Substitutions in a nanobody against a Nocardia AbiEi domain protein

The target is an AbiEi antitoxin C-terminal domain-containing protein from Nocardia, or possibly one domain of it.

Target sequence: MSREAGAASGGPGGRNPRNQAGPRARRQTGVAGRLRDPEQAWSVLQRLAGRYAGYFTTRTVVRAGCEELIRPAVDDGRVVRVGVGLMRLGDWPAGPLDDYAKWSAWFDGAAAVSHHSAAELHGIGRLRPRFVHMSASGGRLPSSPGLVVLRRALRRTDVESAGAFLVTTPLRTILDLAESGIGQIALDEVVADAVAIDRCNPDEIFTAAATLADRATVRLRRSVDRA

Starting nanobody, 120 residues: QVQLVESGGGMVQPGGSLRLSCAASGFTLRRHYMSWVRRAPGKGPEWVSTITNNGGRIDYADSVKGRFTISRDNAKNTLYLQMNSLKPEDTALYYCAKYSLRDGKPNIYWGQGTQVTVSS

Predicted complex (target, then binder):
């Protein structure tokens, strides 16, 4: 039972009104397993990579049974290496949210864009992150100065799907930032924006602040009062 | 209502320059990732460049890196694309794109586009 590839397309032509336009594992290769033929293995890789906007990892290659296909595919441009253990389908359209999809692929969907990056993605506050911020409870950390990983268990109510990746809800984002030690002015700006664009109401934030440590609760409630 | 109006396109010789503008209305530009996307004749959409909400990160497609510069003027609610050293391969209809999340889902809004033609 394995199937399903269902990554959302993020390409500009996919949902746009201007023009028309715009893809097993189980036990697949164990000792007793049956190897896929090359065409089938490539098709599986494409479906798995499609979950994350064309990005995939060395583990994805193994799951698809594509180990022997990758070097030729890199040589002819069907695959592009984009980091240690990270690759991309060469013909997948590049897009503005690719960094988030790339790291989502690294964690195989077990992480969410959070904190500074989620605030930016939701359009709240004036934070200027240079790195992608993601929350994950586990998983191997990549060697990359471009990713900040925050260890936190992710509940379904804390996240929203953004197609190729998960992102913390505006409320969870605000709570995370209050705990993170950003300055009071920055927190005020995040809260004010979230209320102004109707993504959180003040009472909701005020009530949820009680789940934080005392200092963060006070800081966040001050931001609510000023909003 | 969200509106994006691109302008500044035209015909230019190889090696020339153009500056595209995208006037935005119905939303606050600084709250959104903004991109330029182009569509060459007979091809699908191609992402060109993105600037993040607060300008902390700017990215370009490899094909335009070093020649194109994306910028924004939040006071005028306007996005720009400065295009230098233009090549025939840059001939396309150029769109300004706004990205936002609505109910946790990305939504992409497009303008009508402005034509850039680079020919000898």
């Amino acid at each position: 039972m394995s199937r399903e590839a269902g990554a959302a397309s993020g390409g500009p032509g996919g949902r746009n009104p201007r023009n028309q336009a715009g893809p097993r594992a189980r036990r697949q290769t164990g000792v007793a397993g049956r190897l896929r033929d090359p065409e089938q293995a490539w098709s599986v890789l494409q479906r798995l990579a499609g979950r994350y906007a064309g990005y995939f990892t060395t583990r994805t290659v193994v799951r698809a049974g594509c180990e022997e296909l990758i070097r030729p595919a890199v040589d002819d441009g069907r695959v592009v290496r984009v980091g240690v253990g990270l690759m991309r389908l060469g013909d997948w359209p590049a897009g503005p949210l690719d960094d988030y999809a790339k790291w989502s692929a690294w964690f195989d969907g077990a992480a969410a864009v959070s904190h500074h990056s989620a605030a930016e993605l939701h359009g709240i506050g004036r934070l200027r992150p240079r790195f992608v911020h993601m929350s994950a409870s586990g998983g191997r950390l990549p060697s990359s100065p471009g990713l900040v990983v925050l260890r936190r268990a992710l509940r379904r109510t804390d996240v929203e799907s953004a197609g190729a990746f998960l992102v913390t809800t505006p409320l969870r984002t605000i709570l995370d930032l209050a705990e993170s030690g950003i300055g009071q002015i920055a927190l005020d700006e995040v809260v004010a924006d979230a209320v102004a664009i109707d993504r959180c109401n003040p009472d909701e934030i005020f009530t949820a602040a009680a789940t934080l440590a005392d200092r963060a609760t006070v800081r966040l409630r001050r931001s609510v009062d000023r909003a | 209502q969200v509106q994006l109006v691109e302008s500044g396109g035209g015909m230019v010789q190889p090696g020339g320059s153009l500056r595209l503008s995208c006037a935005a209305s119905g939303f606050t530009l600084r709250r959104h990732y903004m991109s330029w996307v182009r569509r060459a004749p007979g091809k699908g959409p191609e992402w060109v460049s993105t600037i993040t909400n607060n300008g902390g990160r700017i990215d370009y497609a490899d094909s335009v890196k070093g020649r194109f510069t994306i910028s924004r003027d939040n006071a005028k609610n306007t996005l720009y694309l400065q295009m230098n050293s233009l090549k025939p391969e840059d001939t396309a209809l150029y769109y300004c794109a706004k990205y936002s999340l609505r109910d946790g889902k990305p939504n992409i809004y497009w303008g009508q586009g402005t034509q850039v033609t680079v020919s000898s």

The site includes the target's loop stretches A94–L97 and G125–F131, helical residues such as Y100, E120, L121 and D193, and the region around A162. Numbering is sequential along each chain and follows no antibody scheme.

The structures are computed, so every effect on binding is a prediction. Each round is compared with the parent sequence, the best design so far.

1. Problem: Does the R31N, N54D variant bind more tightly than the starting nanobody? Solution: No; predicted binding is far weaker. In CDR1, R31 forms a salt bridge with target D193, while N54 in CDR2 hydrogen-bonds to the target backbone at G125 and L127. Asparagine lacks arginine's charge and reach, and aspartate lacks asparagine's donor group. Either loss could matter, but the variant cannot be placed reliably.

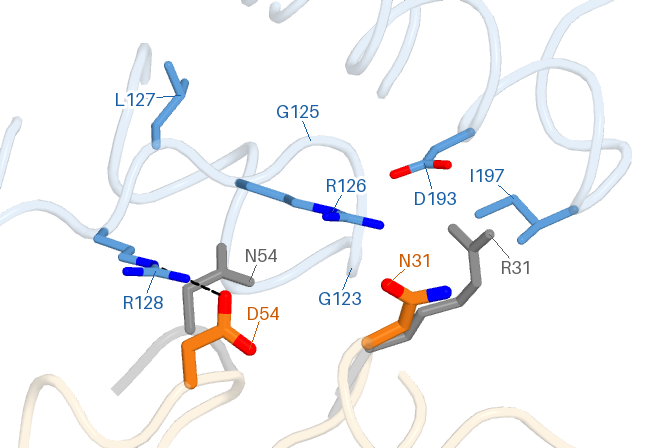
R31N and N54D near target G123, G125–R128 and D193, with old side chains gray, new ones orange and target residues blue. Each close-up shows one of several predicted models, with close polar atoms joined by dashes; the description keeps to bonds found in a majority of the models.

2. Problem: Are Y33W and R57L likely to hurt the interaction? Solution: Yes, the predicted harm is large. Binder Y33 in CDR1 hydrogen-bonds to target Y100 and E120, and R57 in CDR2 pairs with target D99. The new arrangement is uncertain, but tryptophan adds bulk without the hydroxyl, and leucine cannot form a salt bridge.

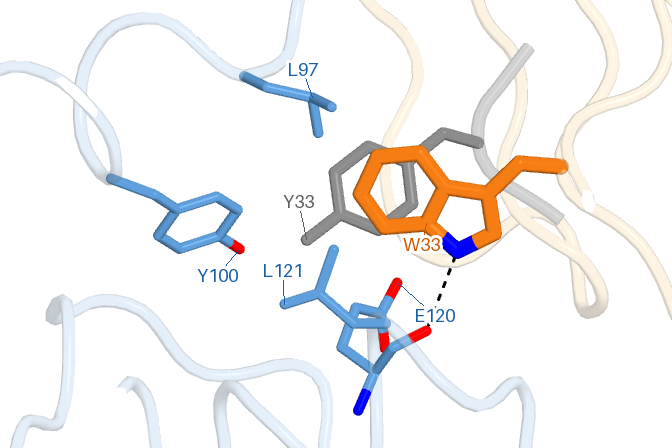
Y33W with target L97, Y100, E120 and L121.

3. Problem: Do R31K and L101K raise binding? Solution: They don't; they lower predicted binding sharply. No dependable geometry emerges. Lysine keeps the charge of binder R31 but may not reach both target D193 and the G123 backbone. In CDR3, it puts a charge where L101 makes a nonpolar contact with target L121.

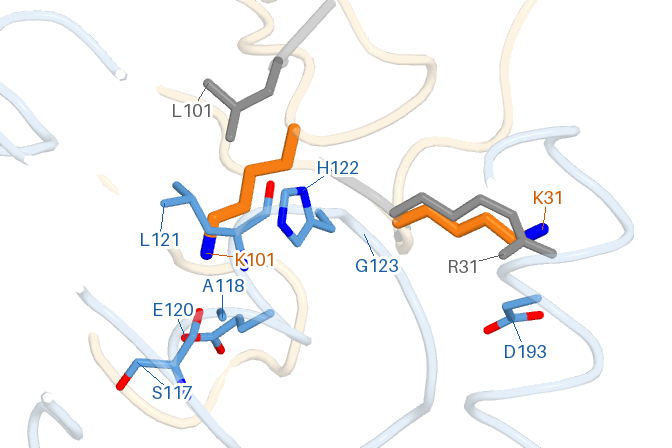
R31K and L101K laid onto the parent's pose, near target L121, G123 and D193.

4. Problem: Do G56H and K105S leave affinity intact? Solution: No, predicted affinity drops steeply. Binder G56 in CDR2 only grazes target R128 and P129, as K105 in CDR3 does target S161. Such slight contacts do not explain the loss, and the variant's placement is unresolved.

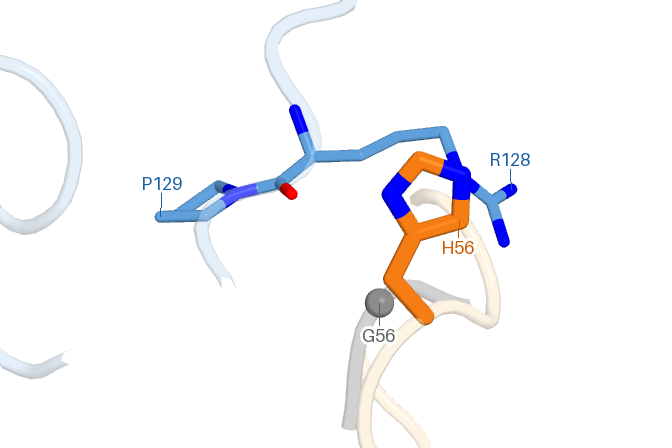
G56H overlaid on the parent's pose, beside target R128 and P129.

5. Problem: Is the R57F, G104R variant predicted to be the better binder? Solution: No, it is predicted to be far worse. Phenylalanine cannot keep the salt bridge from binder R57 to target D99. Arginine may also crowd the spot where CDR3's G104 skims target E160–A162. Without a trustworthy pose, both explanations remain tentative.

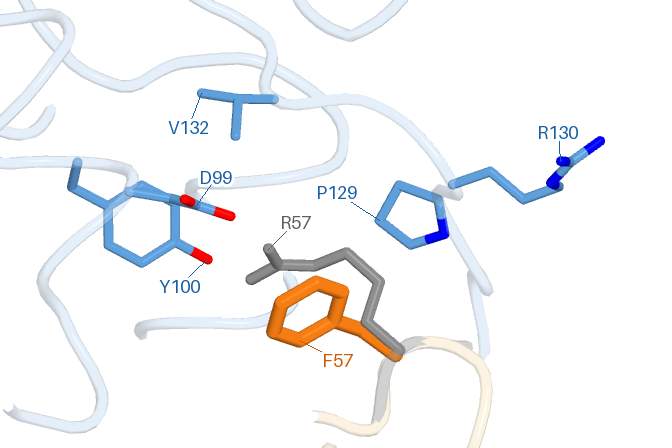
R57F laid onto the parent's pose, among target D99, Y100, R130 and V132.

6. Problem: Does the R30H, R31K variant bind more tightly than the parent sequence? Solution: No; computed binding is weaker. Both CDR1 arginines form salt bridges with target D193. A mostly neutral histidine and a lysine probably hold that carboxylate less well, although their positions are uncertain.

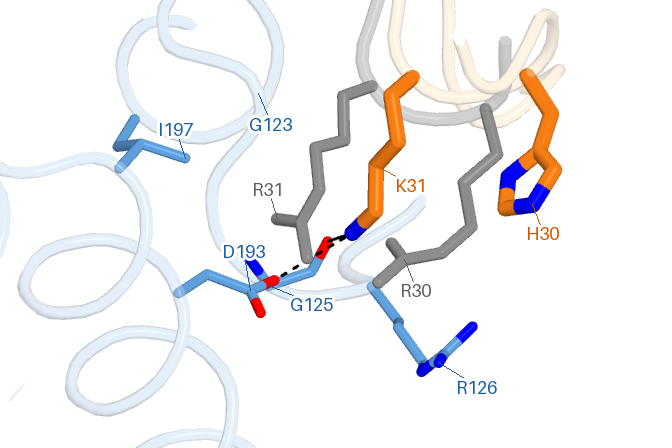
R30H and R31K with target G123, R126, D193 and I197.

7. Problem: Are G56A and P106I likely to hurt the interaction? Solution: No, they are predicted to help greatly. Binder A56 rests against target R128, which glycine hardly reaches. In CDR3, I106 keeps proline's contact with target A162 and adds target L97, plausibly filling a nonpolar patch better. The binder shifts: its L101 gains target H122 and V167, its T52 loses a hydrogen bond to target E120, and its N54 stops packing against target R126. Both substitutions enter the parent sequence.

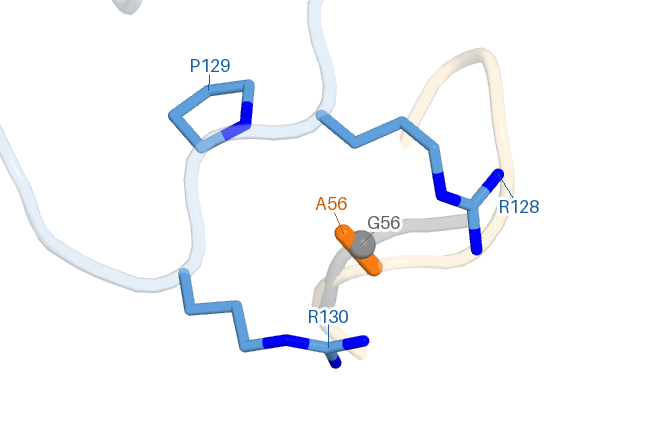
G56A beside target R128, P129 and R130.

8. Problem: Do R30Y and L101K raise binding? Solution: They don't; predicted binding falls a long way. Tyrosine removes the charge that binder R30 offers target D193. Binder L101 now nestles against target L121, H122 and V167, where burying lysine is probably costly. The variant has no reliable placement to confirm either reason.

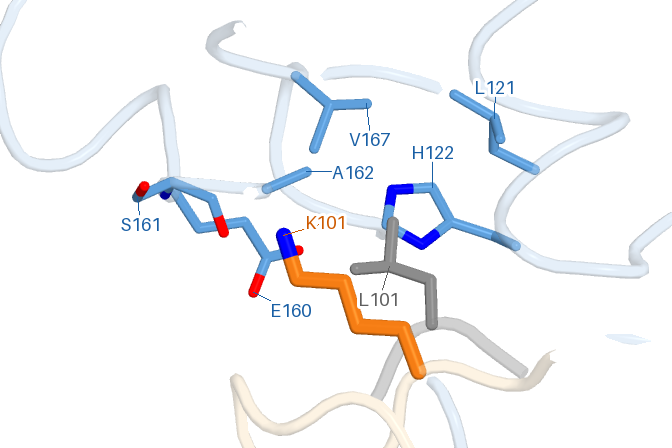
L101K overlaid on the parent's pose, near target L121, H122, A162 and V167.

9. Problem: Do A56G and I108V leave affinity unchanged? Solution: No, predicted affinity increases. Restoring glycine gives up the packing against target R128. In CDR3, V108 brushes target R3, E4 and A5, whereas I108 has no lasting contact. Binder T52 also stops packing against target E120. These contacts do not explain the gain, though the alanine appears dispensable. Both substitutions are carried forward.

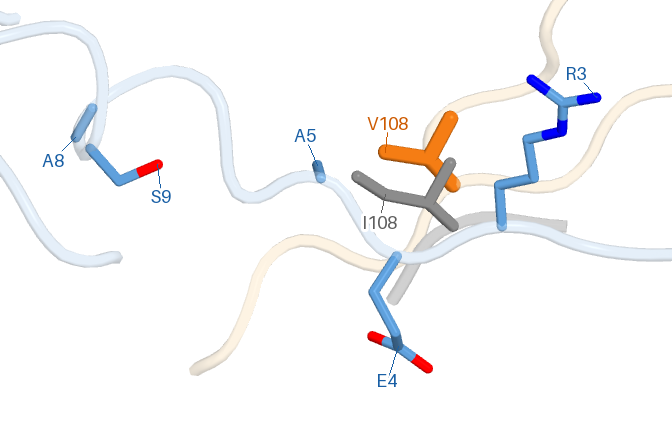
I108V with target R3, E4, A5, A8 and S9.

10. Problem: Is the T50M, T52K variant predicted to be the better binder? Solution: No, it is predicted to be much worse. In CDR2, M50 meets target P96 as threonine does. Binder K52 hydrogen-bonds to target Y100 and lies against target E120, which T52 scarcely touches. Elsewhere, binder N54 gains contacts, but R31 and R57 lose packing against target G123 and R130, respectively. The longer side chains may disturb the surrounding fit.

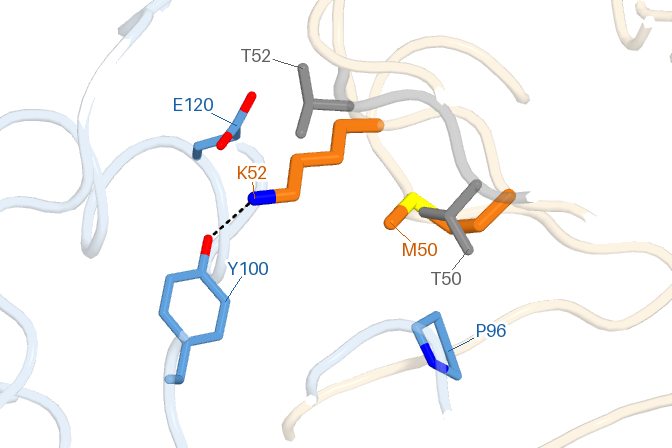
T50M and T52K with target P96, Y100 and E120.

11. Problem: Does the R30Y, K105I variant bind more tightly than the parent sequence? Solution: No; modelled binding is far weaker. Binder Y30 replaces a like-charge encounter with target R126 with a hydrogen bond, but loses the links to target D193 and G125. Binder I105 loses lysine's faint contact with target S161. The binder's T52 and R57 engage target E120, while its R31 and L101 lose some packing. Neither substitution can be blamed alone.

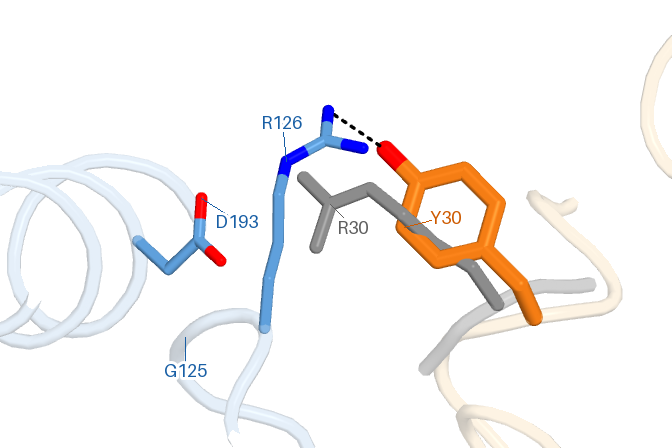
R30Y with target G125, R126 and D193.

12. Problem: Are Y33I and N54E likely to hurt the interaction? Solution: No, they are expected to help. Binder I33 keeps only the packing against target Y100, giving up tyrosine's hydrogen bonds. Binder E54 loses asparagine's hydrogen bonds to the target loop but lies against target R126 and R128. Its negative charge may suit those arginines, although no salt bridge appears. Both substitutions join the parent sequence.

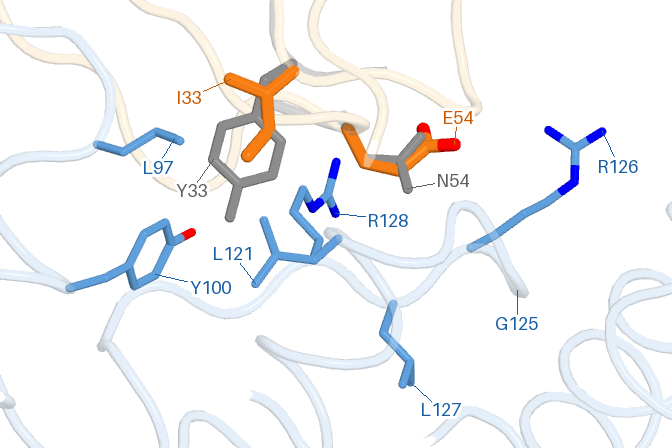
Y33I and N54E with target L97, Y100, L121 and G125–R128.

13. Problem: Do R30Y and E54F raise binding? Solution: They don't; predicted binding is about flat. Binder Y30 again gives up target D193 and hydrogen-bonds to target R126, so that exchange is not always costly. Binder F54 keeps the packing against target R126 and R128 and adds a backbone hydrogen bond to the latter. A negative charge here seems optional, though the two effects could cancel. The parent sequence stays.

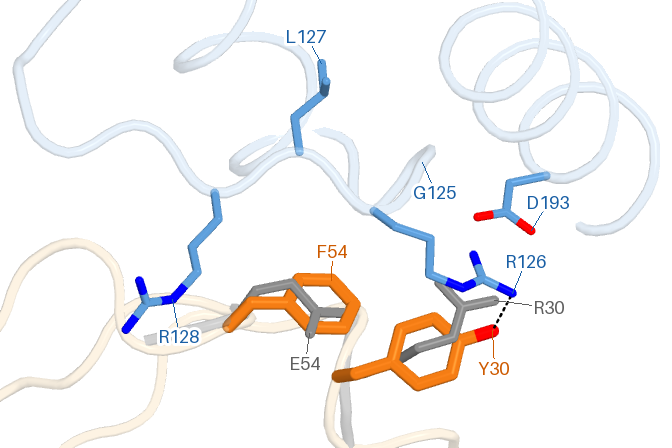
R30Y and E54F with target G125–R128 and D193.

14. Problem: Do R31Q and R57I leave affinity intact? Solution: No, predicted affinity drops sharply. Binder Q31 keeps the hydrogen bond to target G123 but loses target D193 and I197. Binder I57 retains only target R130, losing D99, Y100, F131 and V132. Binder N53 also loses its hydrogen bond to target E120. Removing salt bridges from both CDRs is a plausible cause.

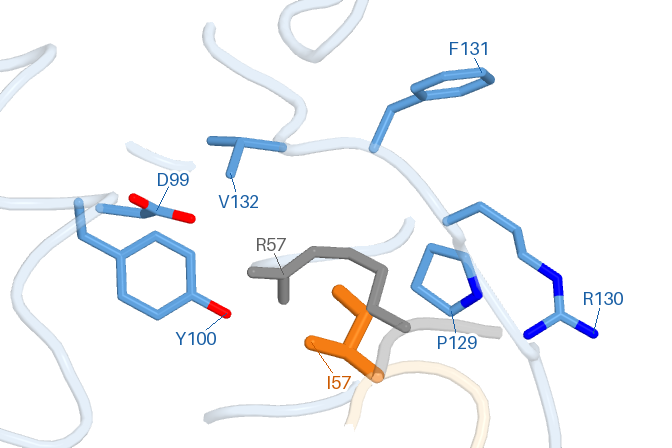
R57I with target D99, Y100 and P129–V132.

The best design comes from round 12. It carries Y33I, N54E, P106I and I108V, and is predicted to bind far better than the start, with a confidently modelled interface.

Final sequence: QVQLVESGGGMVQPGGSLRLSCAASGFTLRRHIMSWVRRAPGKGPEWVSTITNEGGRIDYADSVKGRFTISRDNAKNTLYLQMNSLKPEDTALYYCAKYSLRDGKINVYWGQGTQVTVSS

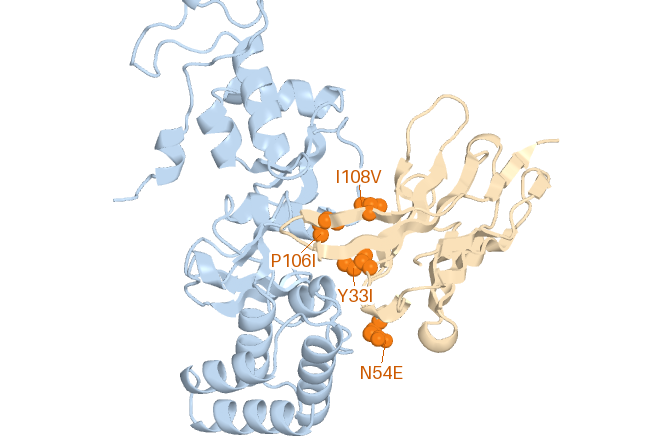
The final complex, with the target pale blue, the binder pale orange and side chains that differ from the start as orange spheres.

The predictions favor arginines at binder positions 31 and 57, facing target D193 and D99. They also favor nonpolar CDR3 side chains: L101 against target L121, H122, A162 and V167, and I106 against target L97 and A162. Binder W47, T50 and Y99 cover target P96. Isoleucine serves at binder position 33, beside target Y100, when position 54 offers glutamate or phenylalanine to lie along target R126 and R128.

The predictions argue against replacing binder R31 or R57, putting lysine at 101, or lengthening 50 and 52 together. Both variants that replace binder K105 also fare poorly, for unclear reasons. Because every round pairs two substitutions, each single-position preference remains an inference.